# Tuning a helical minibinder against a Bacillota integrase

The target is the catalytic region of an integrase from Bacillota. Its site mixes aromatic rings and aliphatic patches with charged side chains and exposed loop backbone, so a binder must cover greasy surface without stranding polar groups.

Target sequence: MCEVLKVLRSSYITHIYTVKDKWCYLATVIDLYTKKVIGYAFSKTMDTELAIRAVENAYNAQKPQGKLILHSDLGSQYTSTKFQEYILSKGNIKHSFSHKGCPYDNACIESFHASLKKEEVNLATYYDFDTARLAIFEYIESWYNRKRLHSSIGYMTPQQFEVLIKKSA

Starting binder, 66 residues: MPPSLRRQQRRASKERRRRSAIRHIAAMLKDAAESESGGKLSEEELQVILKILKQLLDIINEPDDV

A model of the two together, with the target as the first chain:
Amino acid sequence: MCEVLKVLRSSYITHIYTVKDKWCYLATVIDLYTKKVIGYAFSKTMDTELAIRAVENAYNAQKPQGKLILHSDLGSQYTSTKFQEYILSKGNIKHSFSHKGCPYDNACIESFHASLKKEEVNLATYYDFDTARLAIFEYIESWYNRKRLHSSIGYMTPQQFEVLIKKSA
Amino acid sequence: MPPSLRRQQRRASKERRRRSAIRHIAAMLKDAAESESGGKLSEEELQVILKILKQLLDIINEPDDV
Repeated sequence: MCEVLKVLRSSYITHIYTVKDKWCYLATVIDLYTKKVIGYAFSKTMDTELAIRAVENAYNAQKPQGKLILHSDLGSQYTSTKFQEYILSKGNIKHSFSHKGCPYDNACIESFHASLKKEEVNLATYYDFDTARLAIFEYIESWYNRKRLHSSIGYMTPQQFEVLIKKSA
Repeated sequence: MPPSLRRQQRRASKERRRRSAIRHIAAMLKDAAESESGGKLSEEELQVILKILKQLLDIINEPDDV
């Protein structure tokens, strides 16, 4: 039984305001089973390159050996020819799109977005791109992945749950 | 969730947010010191610093054990 687990990942772009550099954009890729943010990119421009960098960062960190499904909304960053060519170049990624009004398709990434807004972005005033980038890094890697407990995975952190699943494999 | 884990999670969140708030103020002050204004802060910049300081006070006043 070698097809029990499929890697399902979701990507989303969050808008983050800074006083000096104005709007900045965070693209995240989350593993829907572990709840872990496995890659992200932060930029002053909201374009296809931002989405590609987030997926590439996740791909390089995870080094997936088998087939995986990448789920996204219908934003122009994910529907562009350039993004589709990038996905095809990997050879093992199936790109799936969420349907309007279907909350299950994006439930996990929207939960991360809600957590990010409630726990970090709404409580902070970001001065510039560089300090916002550092705050986001600490939120994702130090707090969300490694300290934040999630009831849906038995009150473990995403990092702990990922480690547990790999040991159980 | 056990109360001791809830307290640990709250403390970790407070520490992270406190460090971040200080960095934002420090970045503003560094820009002002390096600018042609000779370290003077505009009224808008002062209001941003005051907002961040209020956020920092709110963090300090958050209970750890609730």

The binder's first helix runs past target W143, E120, E138 and Y127, while its second meets the loop around target T125. Mutations always belong to the binder, and residues numbered above 100 always belong to the target. All structures and binding effects here are computed, not measured.

## 1. S20F

With S20F, the binder likely ranks far below the starting design. Binder S20, in the first helix, only grazes target A135. The variant cannot be placed reliably on the target, so it is only an inference that this spot prefers a small polar side chain.

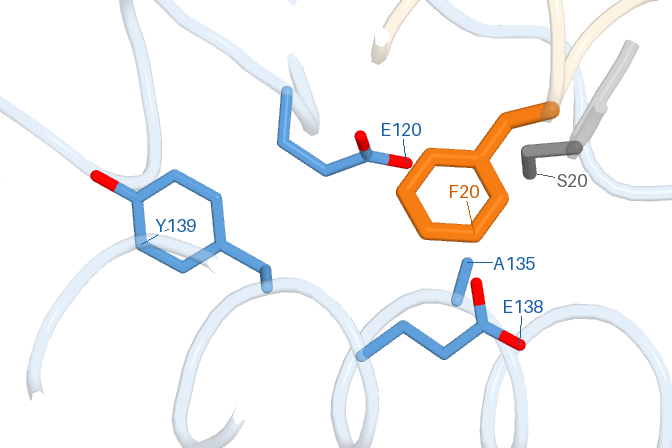
S20F with target E120, A135, E138 and Y139, showing the old side chain in gray, the new in orange and target residues in blue. In every panel, a dashed line is a polar contact in that particular model; the description keeps to bonds found in a majority of the models.

## 2. A12P

Following A12P, the binder is expected to bind far less tightly. Binder A12 rests against target W143, and the variant has no dependable pose. Proline lacks a backbone NH and probably disrupts the first helix where it meets the tryptophan.

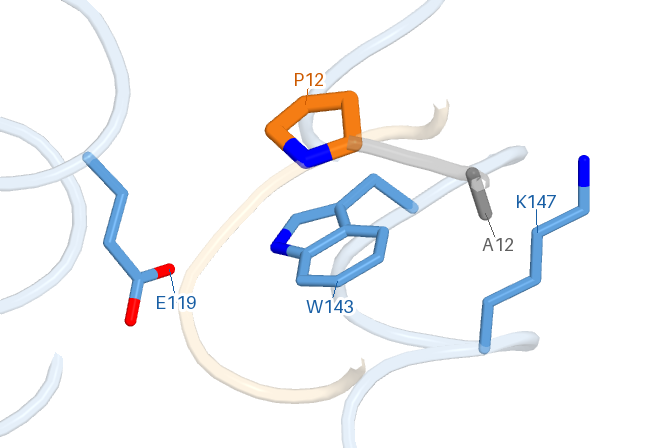
A12P laid onto the earlier design's pose, with target E119, W143 and K147.

## 3. H24Q+Q55E

H24Q+Q55E gives a predicted looser binder than the best design so far. Binder Q24 keeps the histidine's hydrogen bond to the Y127 backbone and adds one to the T125 backbone, but loses Y126 packing and the bond to T131. E55 still bonds to T125 but leaves A124, and the pose shifts. Another carboxylate may be unwelcome at a site rich in acids, though neither mutation is isolated.

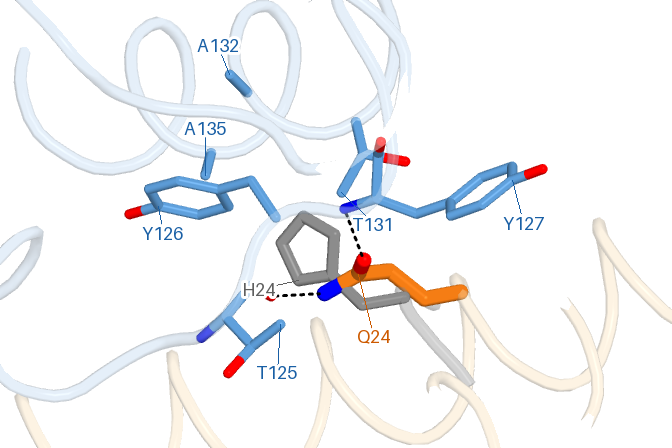
H24Q with target T125, Y126, Y127 and T131.

## 4. S20I+Q55F

S20I+Q55F sharply reduces predicted affinity. Isoleucine puts a branched side chain near target A135, and phenylalanine cannot make the hydrogen bonds that binder Q55 forms with T125. No credible complex emerges to show which matters more.

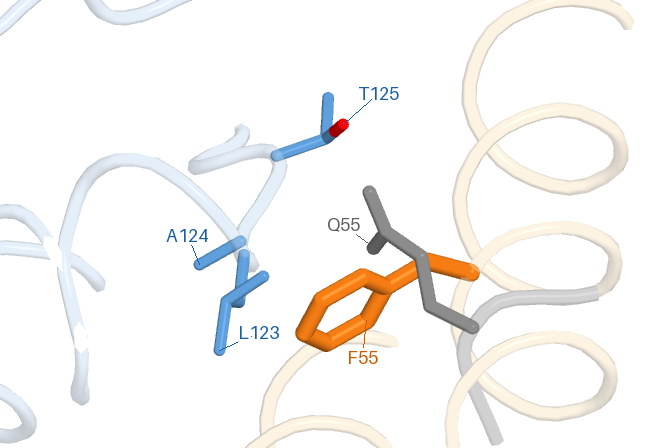
Q55F with target L123, A124 and T125.

## 5. S20A+A27S

Introduced together, S20A+A27S are a large setback for computed binding. The binder loses a hydroxyl near target A135 and gains one where A27 lies against Y127. Neither adds much bulk, so polarity may matter, but the pose is too uncertain to tell.

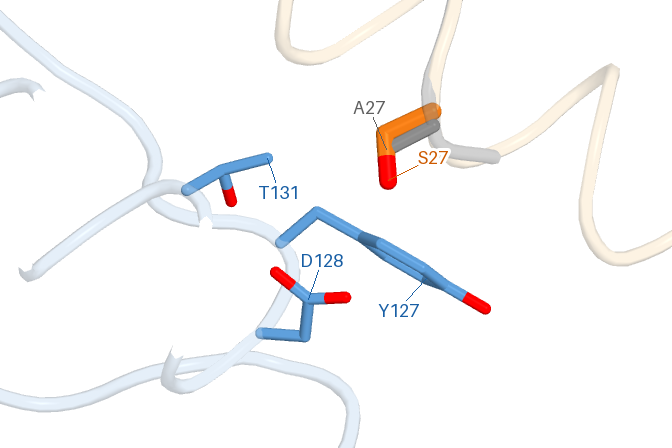
A27S laid onto the earlier design's pose, with target Y127, D128 and T131.

## 6. M1A

Versus the best design so far, M1A is predicted to bind far worse. Although it sits in a terminal loop, binder M1 covers target L149 and Y155. The variant has no trustworthy placement, perhaps because a methyl group cannot reach this hydrophobic patch.

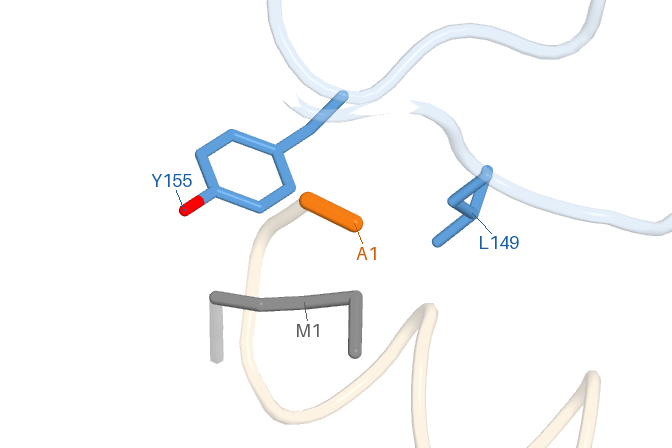
M1A laid onto the earlier design's pose, with target L149 and Y155.

## 7. R16Y

With R16Y, the binder likely ranks below the best design so far. Binder R16, in the first helix, forms a salt bridge with target E120 and lies along E138, Y139 and W143. Tyrosine keeps that packing and hydrogen-bonds to E120 and the Y139 backbone. Elsewhere, binder M1 leaves L149, A27 leaves Y127, and D31 loses its salt bridge to target K20. These distant losses may outweigh the contacts gained.

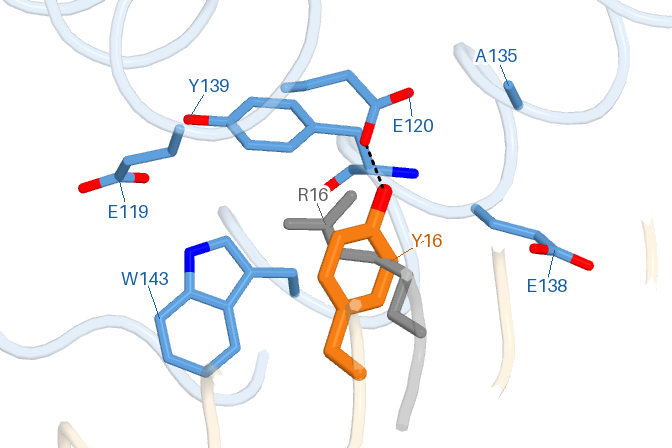
R16Y with target E120, E138, Y139 and W143.

## 8. R19Q+K51Q

Following R19Q+K51Q, binding is expected to be less tight. Binder R19 brushes target E138, whereas Q19 makes no lasting contact. In the second helix, Q51 turns a marginal contact with T125 into a hydrogen bond. The contacts do not explain the decline, though removing positive charges may weaken attraction to the site's acids.

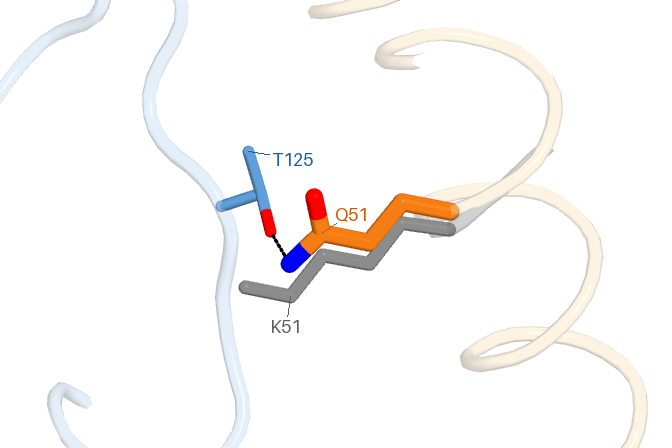
K51Q with target T125.

## 9. R17K+K51M

R17K+K51M yields a far looser binder in the prediction, with no reliable pose. Binder R17 leans on target L123, and K51 skims T125. Lysine preserves the charge at position 17 but changes the shape, while methionine removes the charge at 51. Either could be responsible.

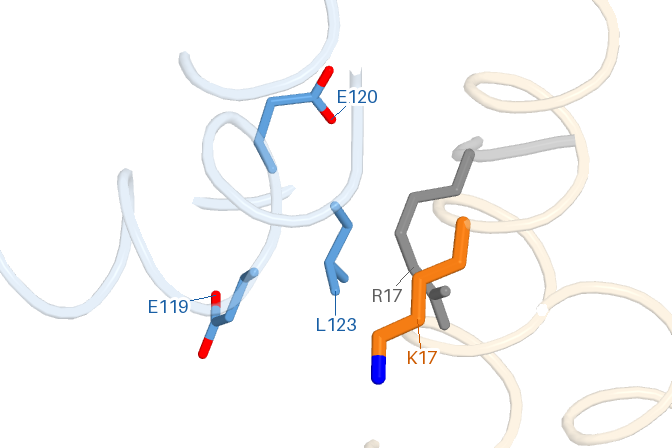
R17K with target E119, E120 and L123.

## 10. R16F+Q55Y

R16F+Q55Y is roughly neutral for predicted affinity and is not kept. Binder F16 gives up the E120 salt bridge but retains packing on E138, Y139 and W143 and adds S142. Y55 trades A124 and the T125 hydrogen bonds for contact with L123. New packing may offset the lost polar interactions.

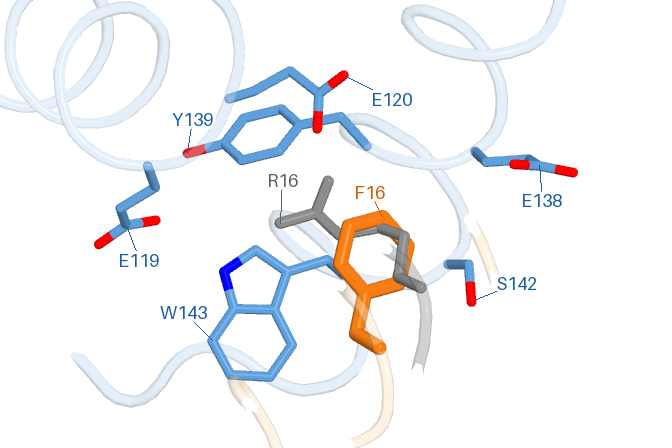
R16F with target E120, E138, Y139, S142 and W143.

## 11. R16E

Introduced alone, R16E is a major setback for modelled binding. No convincing pose remains. A short, negative side chain replaces the arginine that pairs with target E120 and lies beside E138, so charge repulsion is a plausible cause.

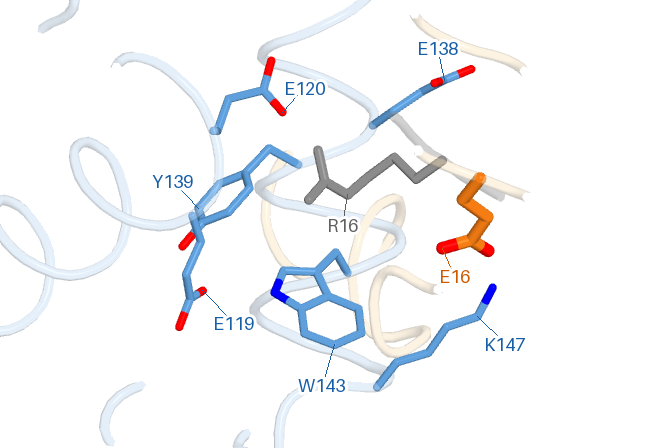
R16E laid onto the earlier design's pose, with target E119, E120, E138 and W143.

## 12. K51R+I52Q

Versus the best design so far, K51R+I52Q is predicted to bind about equally well and is set aside. Binder R51 now hydrogen-bonds to target T125, and Q52 bonds to its backbone while keeping the isoleucine's packing. However, binder R17 leaves L123 and H24 loses its bond to the Y127 backbone, so gains and losses may cancel.

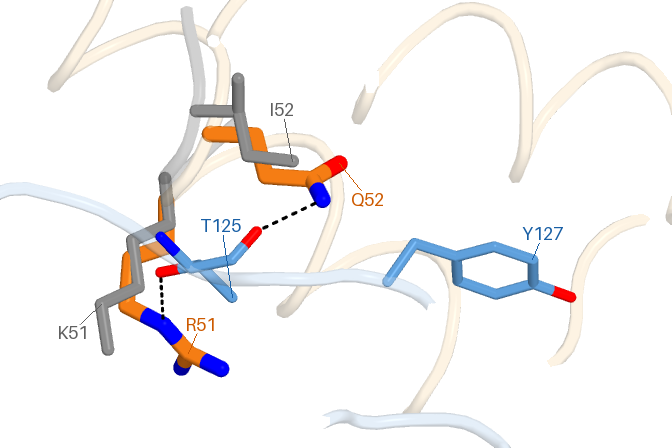
K51R and I52Q with target T125 and Y127.

## 13. S13A+R23H

With S13A+R23H, the binder likely ranks far below the best design so far. Binder A13 touches target W143 as serine does. H23, however, loses the arginine's E138 salt bridge and L134 packing, and binder H24 and Q55 lose their bonds to the target's loop backbone. The shorter, mostly neutral histidine is the likelier cause, although it is not tested alone.

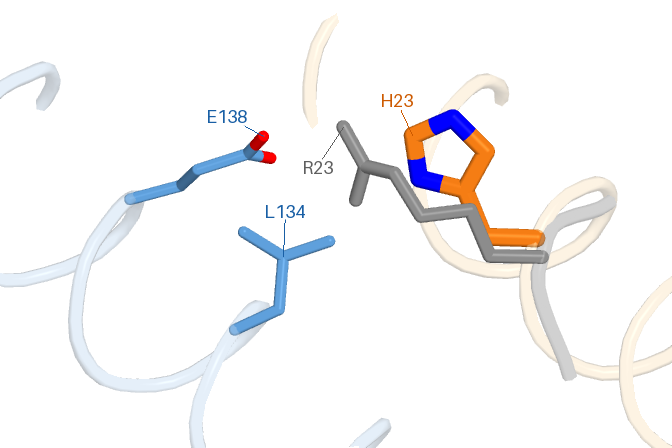
R23H with target L134 and E138.

## 14. A12Y+Q55I

Following A12Y+Q55I, the binder is expected to hold about as tightly, so the starting design stays. Binder Y12 extends from target W143 to K147, while S13 loses contact with W143. I55 keeps A124 packing but drops the T125 hydrogen bonds. The ring's wider contact may compensate for those losses.

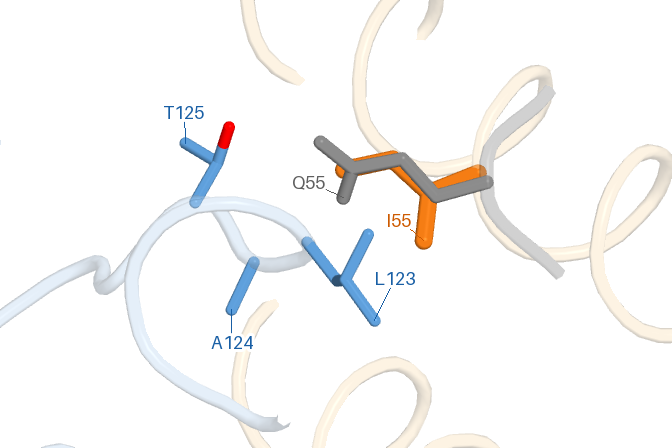
Q55I with target L123, A124 and T125.

## 15. A12E+H24Q

A12E+H24Q gives a predicted tighter binder, and both mutations are carried forward. Binder E12 stays against target W143 and adds a salt bridge to K147. Q24 loses Y126 packing but hydrogen-bonds to T131 and the backbones of T125 and Y127. Binder R19 gains a salt bridge with E138, although D31 loses its own with target K20.

H24Q also appears in the weaker variant 3, so the result depends on its partner mutation. Pairing an acid with K147 plausibly helps, as may retaining binder Q55.

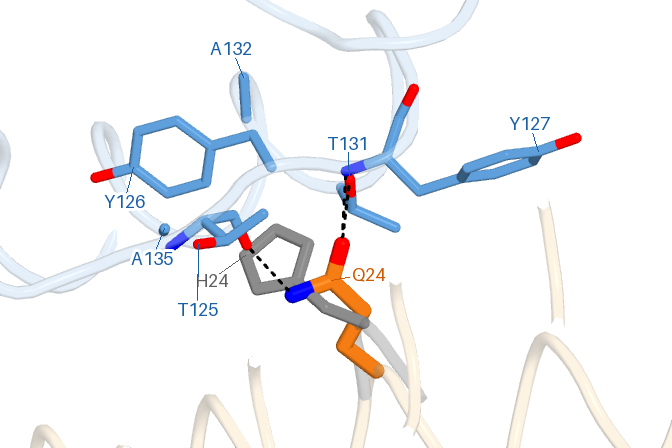
H24Q with target T125, Y126, Y127 and T131.

## 16. M28L

The M28L substitution enhances predicted affinity and joins the best design so far. Both side chains sit against target Y127, but leucine is branched and less flexible, which may seat the first helix better on the ring. Binder A27 regains Y127, and D31 recovers its salt bridge with target K20. Binder Q24 picks up Y126 while giving up T131 packing and its bond to the T125 backbone.

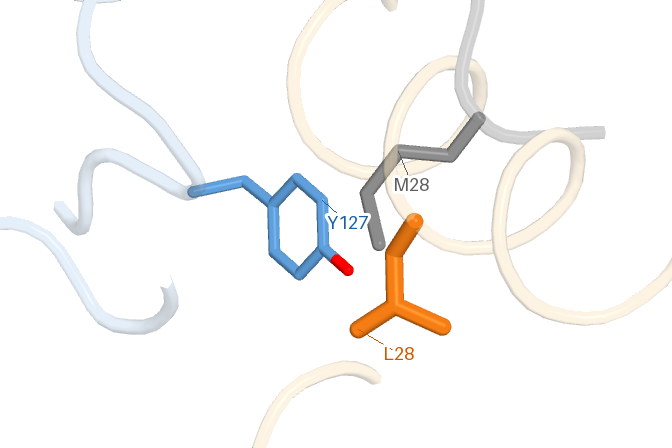
M28L with target Y127.

## 17. E12K+D31E

Introduced into this design, E12K+D31E are a large setback for predicted binding. Binder E12 lies against target K147, whereas K12 touches W143 instead, possibly repelled by the like charge. The longer E31 loses the salt bridge to target K20 and its contacts with Y127, yet remains near negative D128. Binder Q24 also loses its hydrogen bonds. Both mutations may contribute.

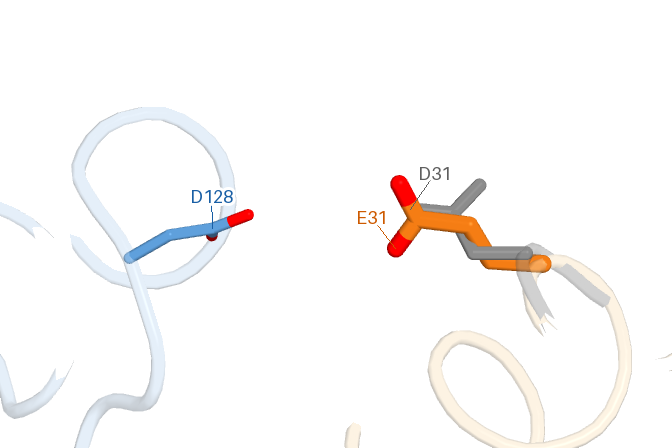
D31E with target D128, the old binder laid onto the new pose.

## 18. R18M

Versus the best design so far, R18M is predicted to bind far worse. Neither side chain at this first-helix position makes a persistent target contact, and binder Q24 even gains packing on T131. The contacts leave the result unexplained, though lost positive charge is one possibility.

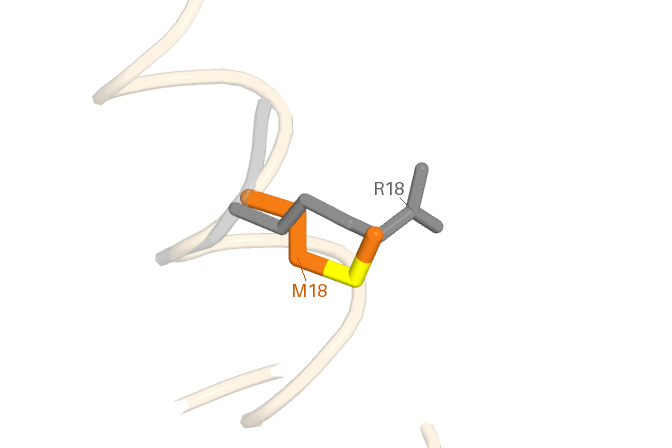
R18M, with no target residue near enough to be drawn.

## The final design and what the target wants

The best design overall is variant 16, carrying A12E+H24Q+M28L. It is predicted to bind far better than the start, with a confidently modelled interface.

Final sequence: MPPSLRRQQRRESKERRRRSAIRQIAALLKDAAESESGGKLSEEELQVILKILKQLLDIINEPDDV

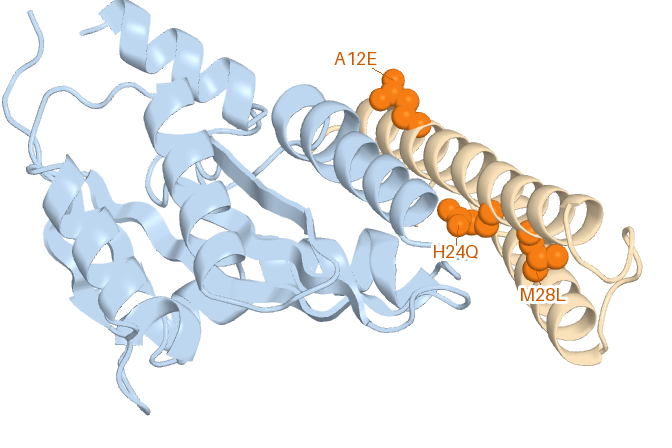
The final complex, with the target pale blue, the binder pale orange and side chains that differ from the start as orange spheres.

The predictions favor a first helix that combines packing with complementary charge: E12 beside target K147, R16 with E120 and W143, R23 with E138 and L134, and D31 with target K20. They also favor a long hydrophobic residue at binder position 1 over L149 and Y155, A27 and L28 against Y127, and a hydrogen-bonding Q24, alongside E12, for T131 and the Y127 backbone.

On the second helix, positions 52 and 55 appear more tolerant, and extra hydrogen bonds to target T125 bring no predicted gain in the combinations tried. Position 16 also accepts phenylalanine when paired with Q55Y.

The predictions disfavor proline at binder position 12, an acid at 16, phenylalanine at 20, a shortened M1 and methionine in place of R18. Paired mutations further suggest keeping S20, R23 and D31, and being wary of removing positive charges even where they scarcely meet the target.